# Side-chain swaps in a minibinder against a DUF3303 protein

An exposed strand edge poses a double chemical problem: its backbone needs hydrogen-bond partners, while the aromatic and aliphatic side chains around it need cover from water. The target, a DUF3303 domain-containing protein from Alphaproteobacteria, offers such an edge between a sheet face and a helix. The binder has 69 residues. All structures and binding effects described here, however plausible, are computed rather than measured.

Target sequence: MRMMMRFSIPVERGNEAFEDGTLGQVIQTVITETKAEAAYFMLEGGERTGYIFFDLEDVALLPKWNEIMFAALDAAIDVVPALTFDDLKRGLSS

Starting binder sequence: SDIFAFTVDANGNDYKFILDRDDPEKVYVTVGDINKSTVKAIVEALGSLPDADENEDIRRLREMLESLL

In silico complex, binder last:
Amino acid sequence: MRMMMRFSIPVERGNEAFEDGTLGQVIQTVITETKAEAAYFMLEGGERTGYIFFDLEDVALLPKWNEIMFAALDAAIDVVPALTFDDLKRGLSS
Amino acid sequence: SDIFAFTVDANGNDYKFILDRDDPEKVYVTVGDINKSTVKAIVEALGSLPDADENEDIRRLREMLESLL
């Protein structure tokens, strides 16, 4: 099932993790582990924020990735199902 | 890639859109109670924003959603 992972990183922890290279390393690990189809990064509410879109093959992987992001980055994480425009088009066009 | 992230309130629900500015076919939306009535409400909400016709991201999203109706 296609999922959207949104994460946000507290400013202080994000600065520390940027300076020592942990931020890039952890984010790349999650992109690789999820086999992400897309990943986007921005600032929202003054915090480093990411959106990762991936196919969830096993729901048991969610605690694994959440723990990786929590432990390394103190990240706040939200994972929800997501649609593409093509999914909407197929669903509404019959 | 450069993106436009936007949240729209329609019929008491929040819908988050992620538009990829470098790939006009890459649009994501969070799953919710989405049907033609909801799409119509979202299109109307986007059209009511200040400068809706001048914002290329809003205009693109409106046109894509209108094509579903």

At the start, the binder's third strand and the following loop pair with the target backbone: V27 with F85, V29 with L83, and V31 with P81. Binder I18 and Y28 lie against the target's sheet, while M64 and L68 meet its helix. Each mutant is made from, and compared with, the best design so far. Swaps always refer to the binder.

## I18P/V29M

The I18P/V29M mutant is predicted to bind far worse. Binder I18, in the second strand, normally covers target Y40, Y51 and F53, and V29 lies against L83 and L88. The mutant has no reliable docked structure. Proline lacks an amide hydrogen and may disrupt the strand, although the longer methionine could also contribute. The starting design is retained.

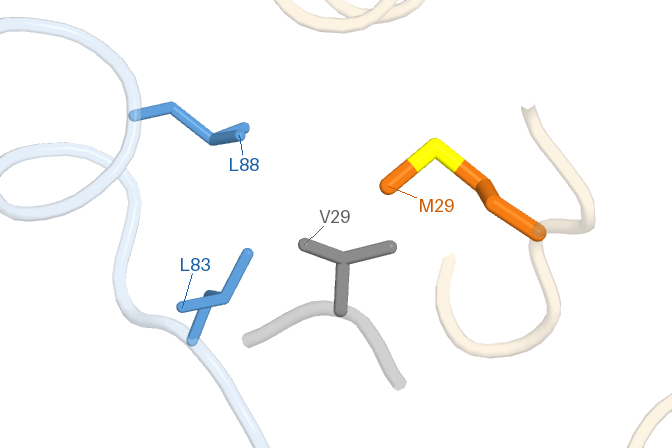
V29M near target L83 and L88, with the mutant laid onto the earlier pose; close-ups show old side chains in gray, new ones in orange and target residues in blue. Only one of the repeated predictions is pictured each time, with dashes for its possible hydrogen bonds; some don't hold up in repeat predictions, and the text doesn't count them.

## K16R/I34V

In the K16R/I34V mutant, predicted recognition of the target is poorer. Like lysine, arginine on the second strand forms a salt bridge with target E44, hydrogen-bonds to Y51 and sits near the like-charged R6. Valine at loop position 34 still touches target L88. These unchanged contacts do not explain the loss, and the pair is dropped.

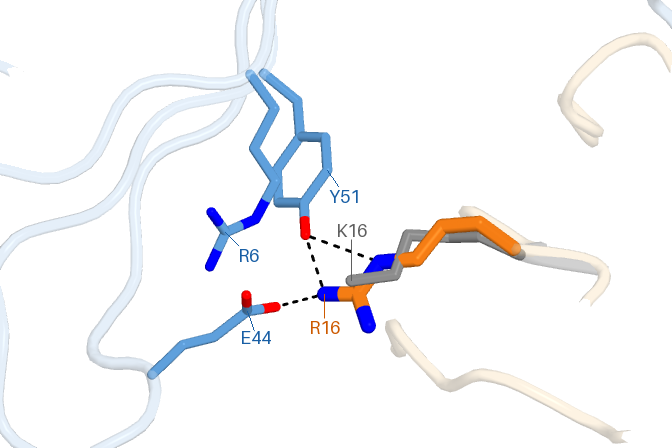
K16R with target R6, E44 and Y51.

## I18V/E66R

The I18V/E66R pair leaves modelled binding about as it is. The shorter valine keeps target Y51 and F53 but loses Y40, while binder A5 gains contact with Y51, perhaps compensating. Position 66, in the second helix, has no persistent target contact with either charge. The starting design stays.

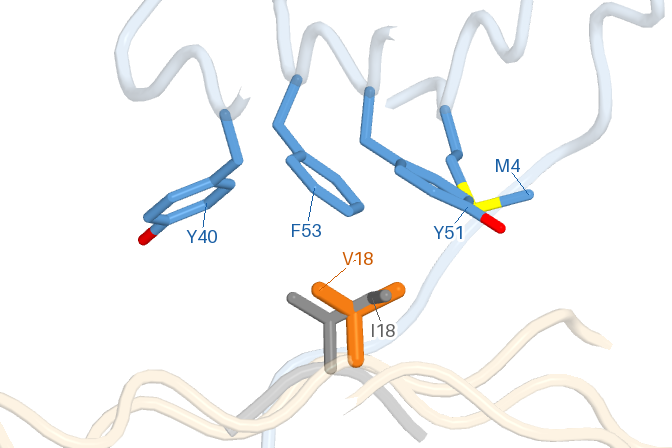
I18V with target M4, Y40, Y51 and F53.

## V31A/S67E

In silico, V31A/S67E should raise affinity for the target. Alanine preserves valine's backbone hydrogen bond to target P81 and its packing against P81, A82 and L83, so the extra methyl groups appear dispensable. Position 67, in the second helix, only grazes target F85 before and after. The contacts do not reveal which swap helps. This mutant becomes the best design so far.

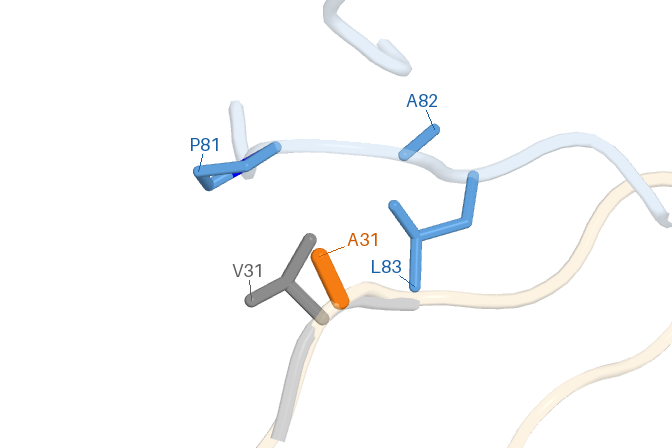
V31A with target P81, A82 and L83.

## I18V/L65F

With I18V/L65F, predicted binding is essentially unaffected. Valine here retains target Y40, Y51 and F53, and binder A5 again reaches Y51. In the second helix, phenylalanine lies against target F85 and L88, where leucine only brushed F85. However, binder S1 and D20 lose their hold on Y40, including the D20 hydrogen bond. Gains and losses may cancel, and neither swap is kept.

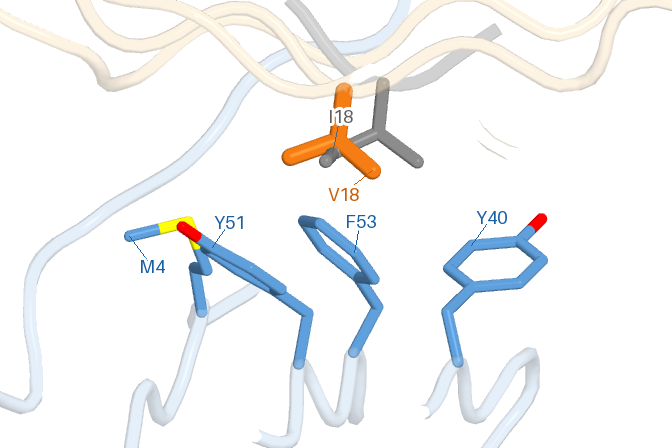
I18V with target M4, Y40, Y51 and F53.

## A5L/L68Y

The A5L/L68Y mutant is expected to bind worse. Binder L68 fits against F85, L88, K89 and L92 of the target helix; tyrosine loses L88, possibly because a flat ring follows this surface less well. On the first strand, leucine at position 5 merely trades glancing contact with target M42 and E44 for equally faint contact with E44 and Y51. Both are discarded.

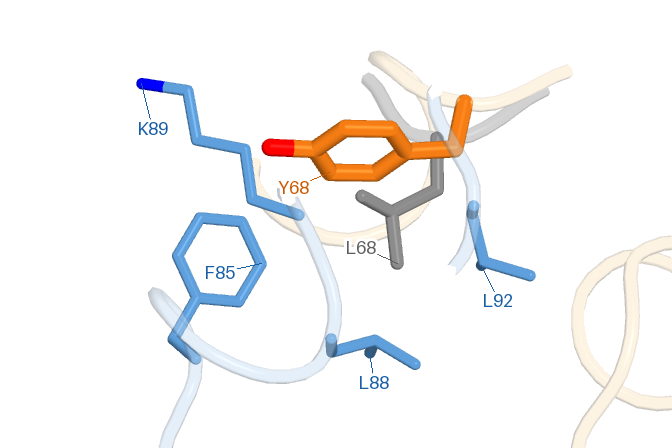
L68Y with target F85, L88, K89 and L92.

## A31L/L68I

In the A31L/L68I mutant, computed recognition falls below that of the best design so far. Leucine at 31 keeps the backbone bond to target P81 and touches P81 and L83, but not A82. Isoleucine at 68 retains all of leucine's partners, although β-branched residues generally suit helices less well. Crowding in the loop or a less stable helix could be responsible. Neither swap is adopted.

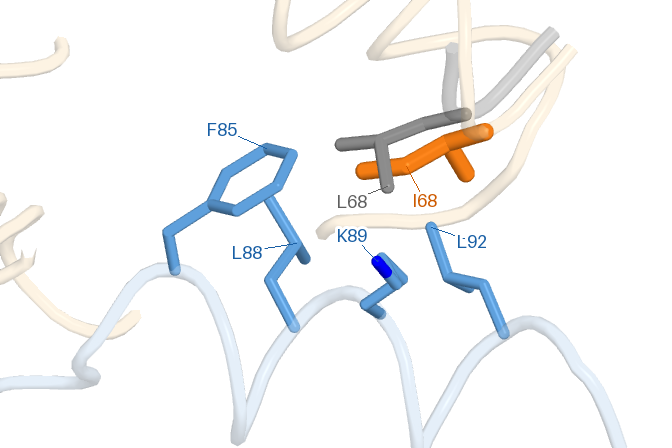
L68I with target F85, L88, K89 and L92.

## F6V/K16R

The F6V/K16R pair strengthens predicted binding. Position 6, on the first strand, has no lasting target contact with either side chain, and arginine reproduces lysine's interactions with target E44, Y51 and R6. Because K16R also appeared in a poorer mutant, the accompanying swap evidently matters; F6V might act through the binder's own packing. Both swaps are carried forward.

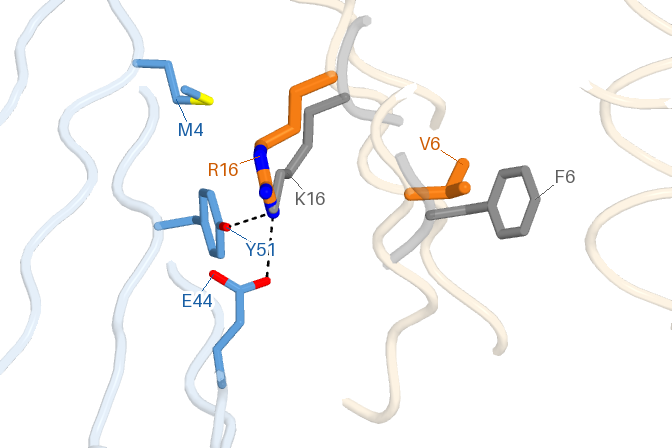
K16R and F6V with target M4, E44 and Y51.

## K26N/K36W

In silico, K26N/K36W should lower affinity. On the third strand, K26 only skims target E37, A38 and Y40, whereas asparagine hydrogen-bonds to Y40. In the first helix, tryptophan rests on target L92, which lysine scarcely reached. The added contacts do not explain the decline, though removing two positive charges might cost attraction to acidic target residues. The pair is set aside.

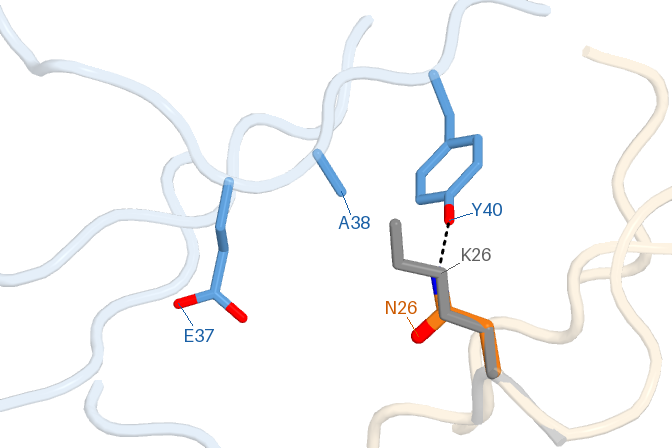
K26N with target E37, A38 and Y40.

## D20F/V29P

With D20F/V29P, predicted binding suffers severely. No dependable pose emerges. Phenylalanine cannot make the hydrogen bond that binder D20, on the second strand, forms with target Y40. Proline cannot donate a backbone hydrogen bond, which probably undermines the pairing of position 29 with target L83. The two effects cannot be separated, and neither swap survives.

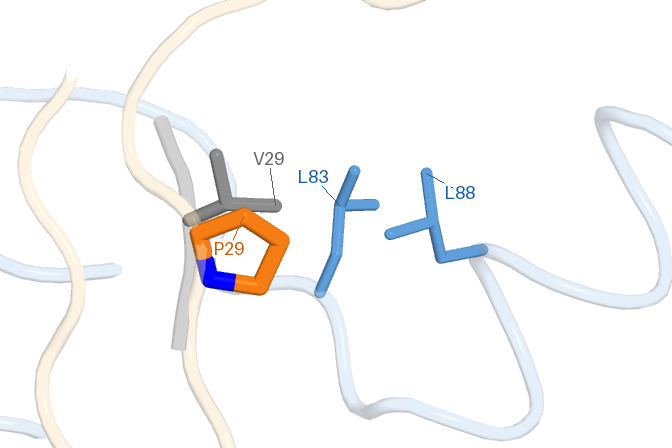
V29P with target L83 and L88.

## A31Y/M64F

The A31Y/M64F mutant is predicted to bind much worse. Tyrosine keeps the backbone bond to target P81 and the contacts with P81 and L83 that alanine now makes. Phenylalanine, like methionine, meets target F85 from the second helix. The contacts give no explanation, but rigid rings may fit poorly where small or flexible side chains sat. The best design so far stands.

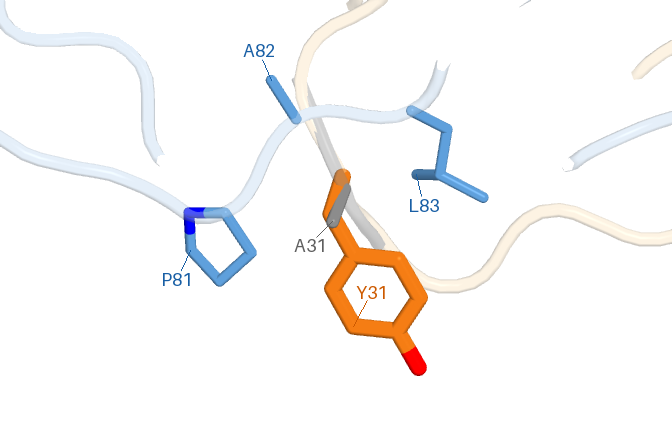
A31Y with target P81, A82 and L83.

## A5D/L65M

In the A5D/L65M mutant, modelled recognition is poorer. Binder A5 now rests on target M42; aspartate gives this up and puts a negative charge near E44, where repulsion is likely. Position 65 remains marginal to target F85. Elsewhere, binder I18 loses Y40, and A31 loses both packing and backbone bonding to P81, suggesting a wider shift. Neither swap is retained.

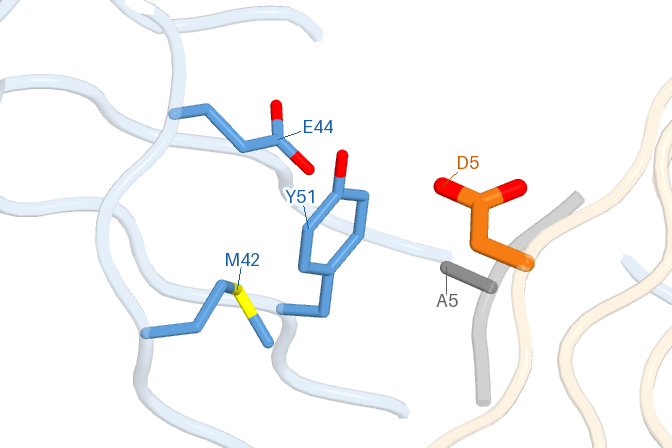
A5D with target M42, E44 and Y51.

## I18Q/V39L

The I18Q/V39L pair greatly weakens predicted binding. Glutamine still touches target Y40 and F53 but loses Y51, and binder R16 loses its E44 salt bridge and Y51 hydrogen bond. A polar amide probably suits this aromatic patch poorly. Position 39, in the first helix, barely reaches target L92 either way. New contacts from binder K26, V27 and T30 to target E37, F85 and A82, respectively, do not compensate, and the mutant is dropped.

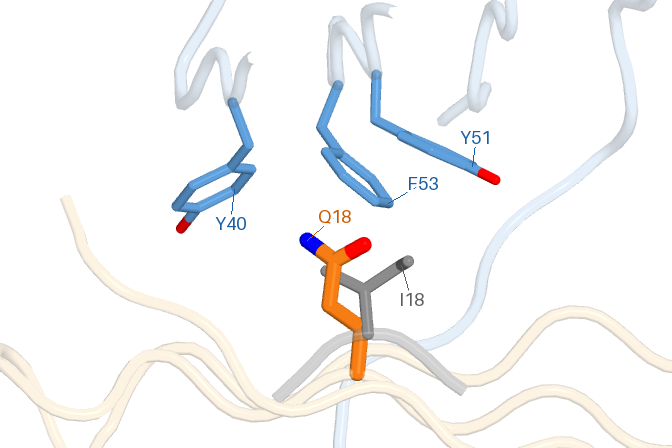
I18Q with target Y40, Y51 and F53.

## R16K/T30V

In silico, R16K/T30V should reduce affinity. Lysine restores the original residue with the same partners as arginine. On the third strand, valine replaces threonine's hydroxyl with a methyl group, keeping target M4 but losing V80. That loss may matter, despite new contacts from binder K26 to the target E37 backbone and from V27 to F85. Neither swap is isolated, so R16 and T30 simply remain.

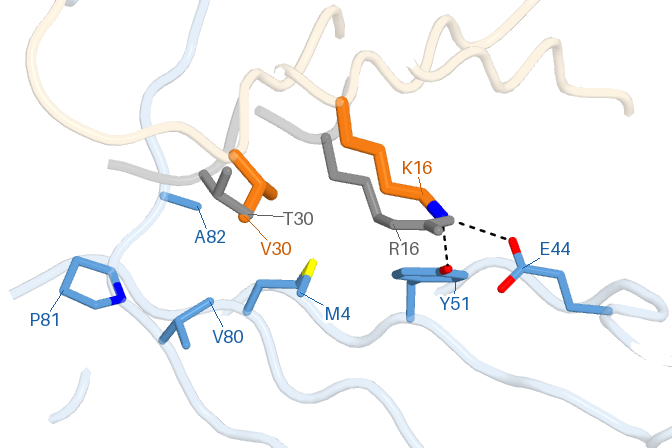
R16K and T30V with target M4, E44, Y51, V80, P81 and A82.

## R16V/Y28I

With R16V/Y28I, computed binding suffers heavily. Binder Y28 spans target R2, E37, A38, F53 and T84 and hydrogen-bonds to E37; isoleucine retains only F53. Valine at 16 touches target Y51 but forms neither the hydrogen bond nor the E44 salt bridge. Binder I3 also loses M42, and D20 loses Y40. Short, nonpolar side chains apparently lack the reach and polar groups used here. Both are rejected.

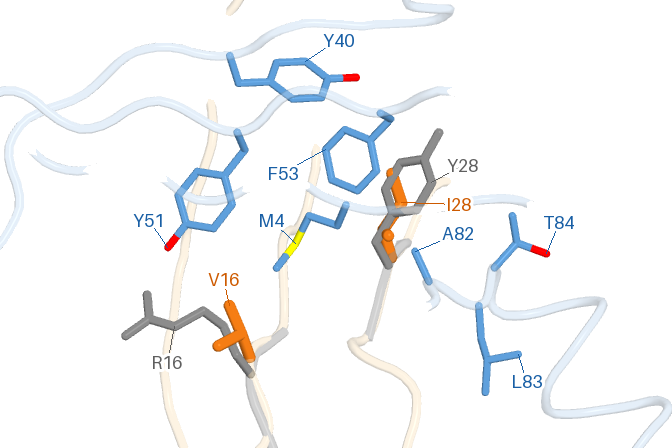
Y28I and R16V with target M4, Y40, Y51, F53, A82, L83 and T84.

## I18D/A31W

The I18D/A31W mutant is expected to bind far worse. Its placement on the target is uncertain, so new contacts cannot be assigned. Aspartate would bring a charge into the patch formed by target Y40, Y51 and F53, probably at a high desolvation cost, while tryptophan may crowd P81 and L83. Neither is carried forward.

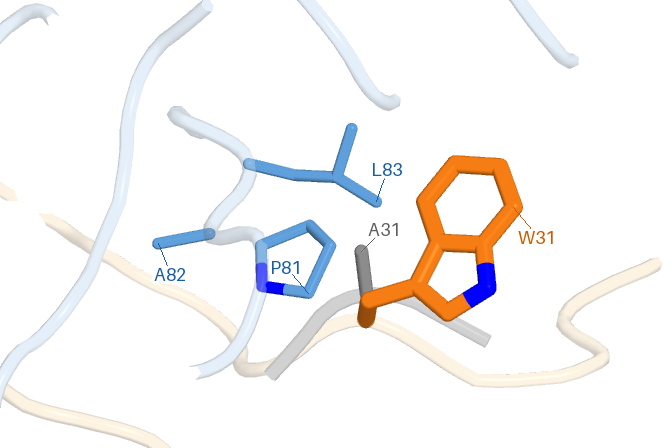
A31W with target P81, A82 and L83.

## I3A/T38V

In the I3A/T38V mutant, predicted recognition improves on the best design so far. On the first strand, alanine keeps target Y40 but gives up isoleucine's contact with M42. Position 38, in the first helix, makes no consistent target contact before or after. The contacts do not account for the gain, which might reflect easier seating of the strand or altered internal packing. Both swaps are kept.

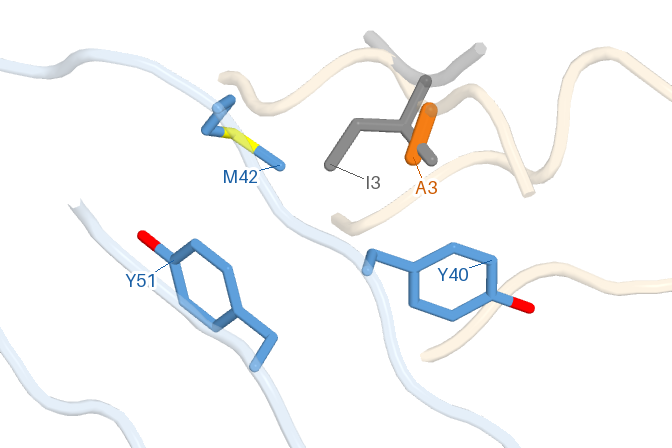
I3A with target Y40, M42 and Y51.

## The final design

The best design overall carries I3A/F6V/K16R/V31A/T38V/S67E. It is predicted to bind far better than the start, with a confidently modelled interface.

Final binder sequence: SDAFAVTVDANGNDYRFILDRDDPEKVYVTAGDINKSVVKAIVEALGSLPDADENEDIRRLREMLEELL

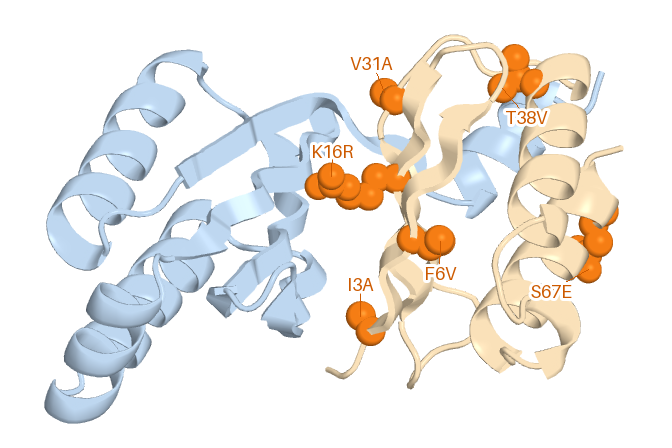
The final complex, with the target in pale blue, the binder in pale orange and side chains that differ from the start as orange spheres.

## What this target wants from a binder

The predictions favor an intact strand pairing, with binder positions 27, 29 and 31 bonded to the backbone of target F85, L83 and P81. Valine at 29 and threonine at 30 persist, and alanine suits 31, where every mutant with a larger replacement fares worse.

Against the target's sheet, they favor isoleucine or valine at binder position 18, tyrosine at 28 reaching E37, and aspartate at 20 bonding to Y40. Position 16 appears to need a long, basic side chain that hydrogen-bonds to target Y51, although the E44 salt bridge is absent from the final model. Alanine suffices at 3 and 5. Against the target's helix, binder I34, M64 and L68 supply nonpolar cover for F85, L88 and L92.

The predictions disfavor proline in the binder's strands, polar or charged residues at 18, aromatic bulk at 31, and negative charge near target E44. Because the swaps come in pairs, these preferences remain inferences. Extra contacts alone are a poor guide, since none of the retained swaps directly adds a target partner.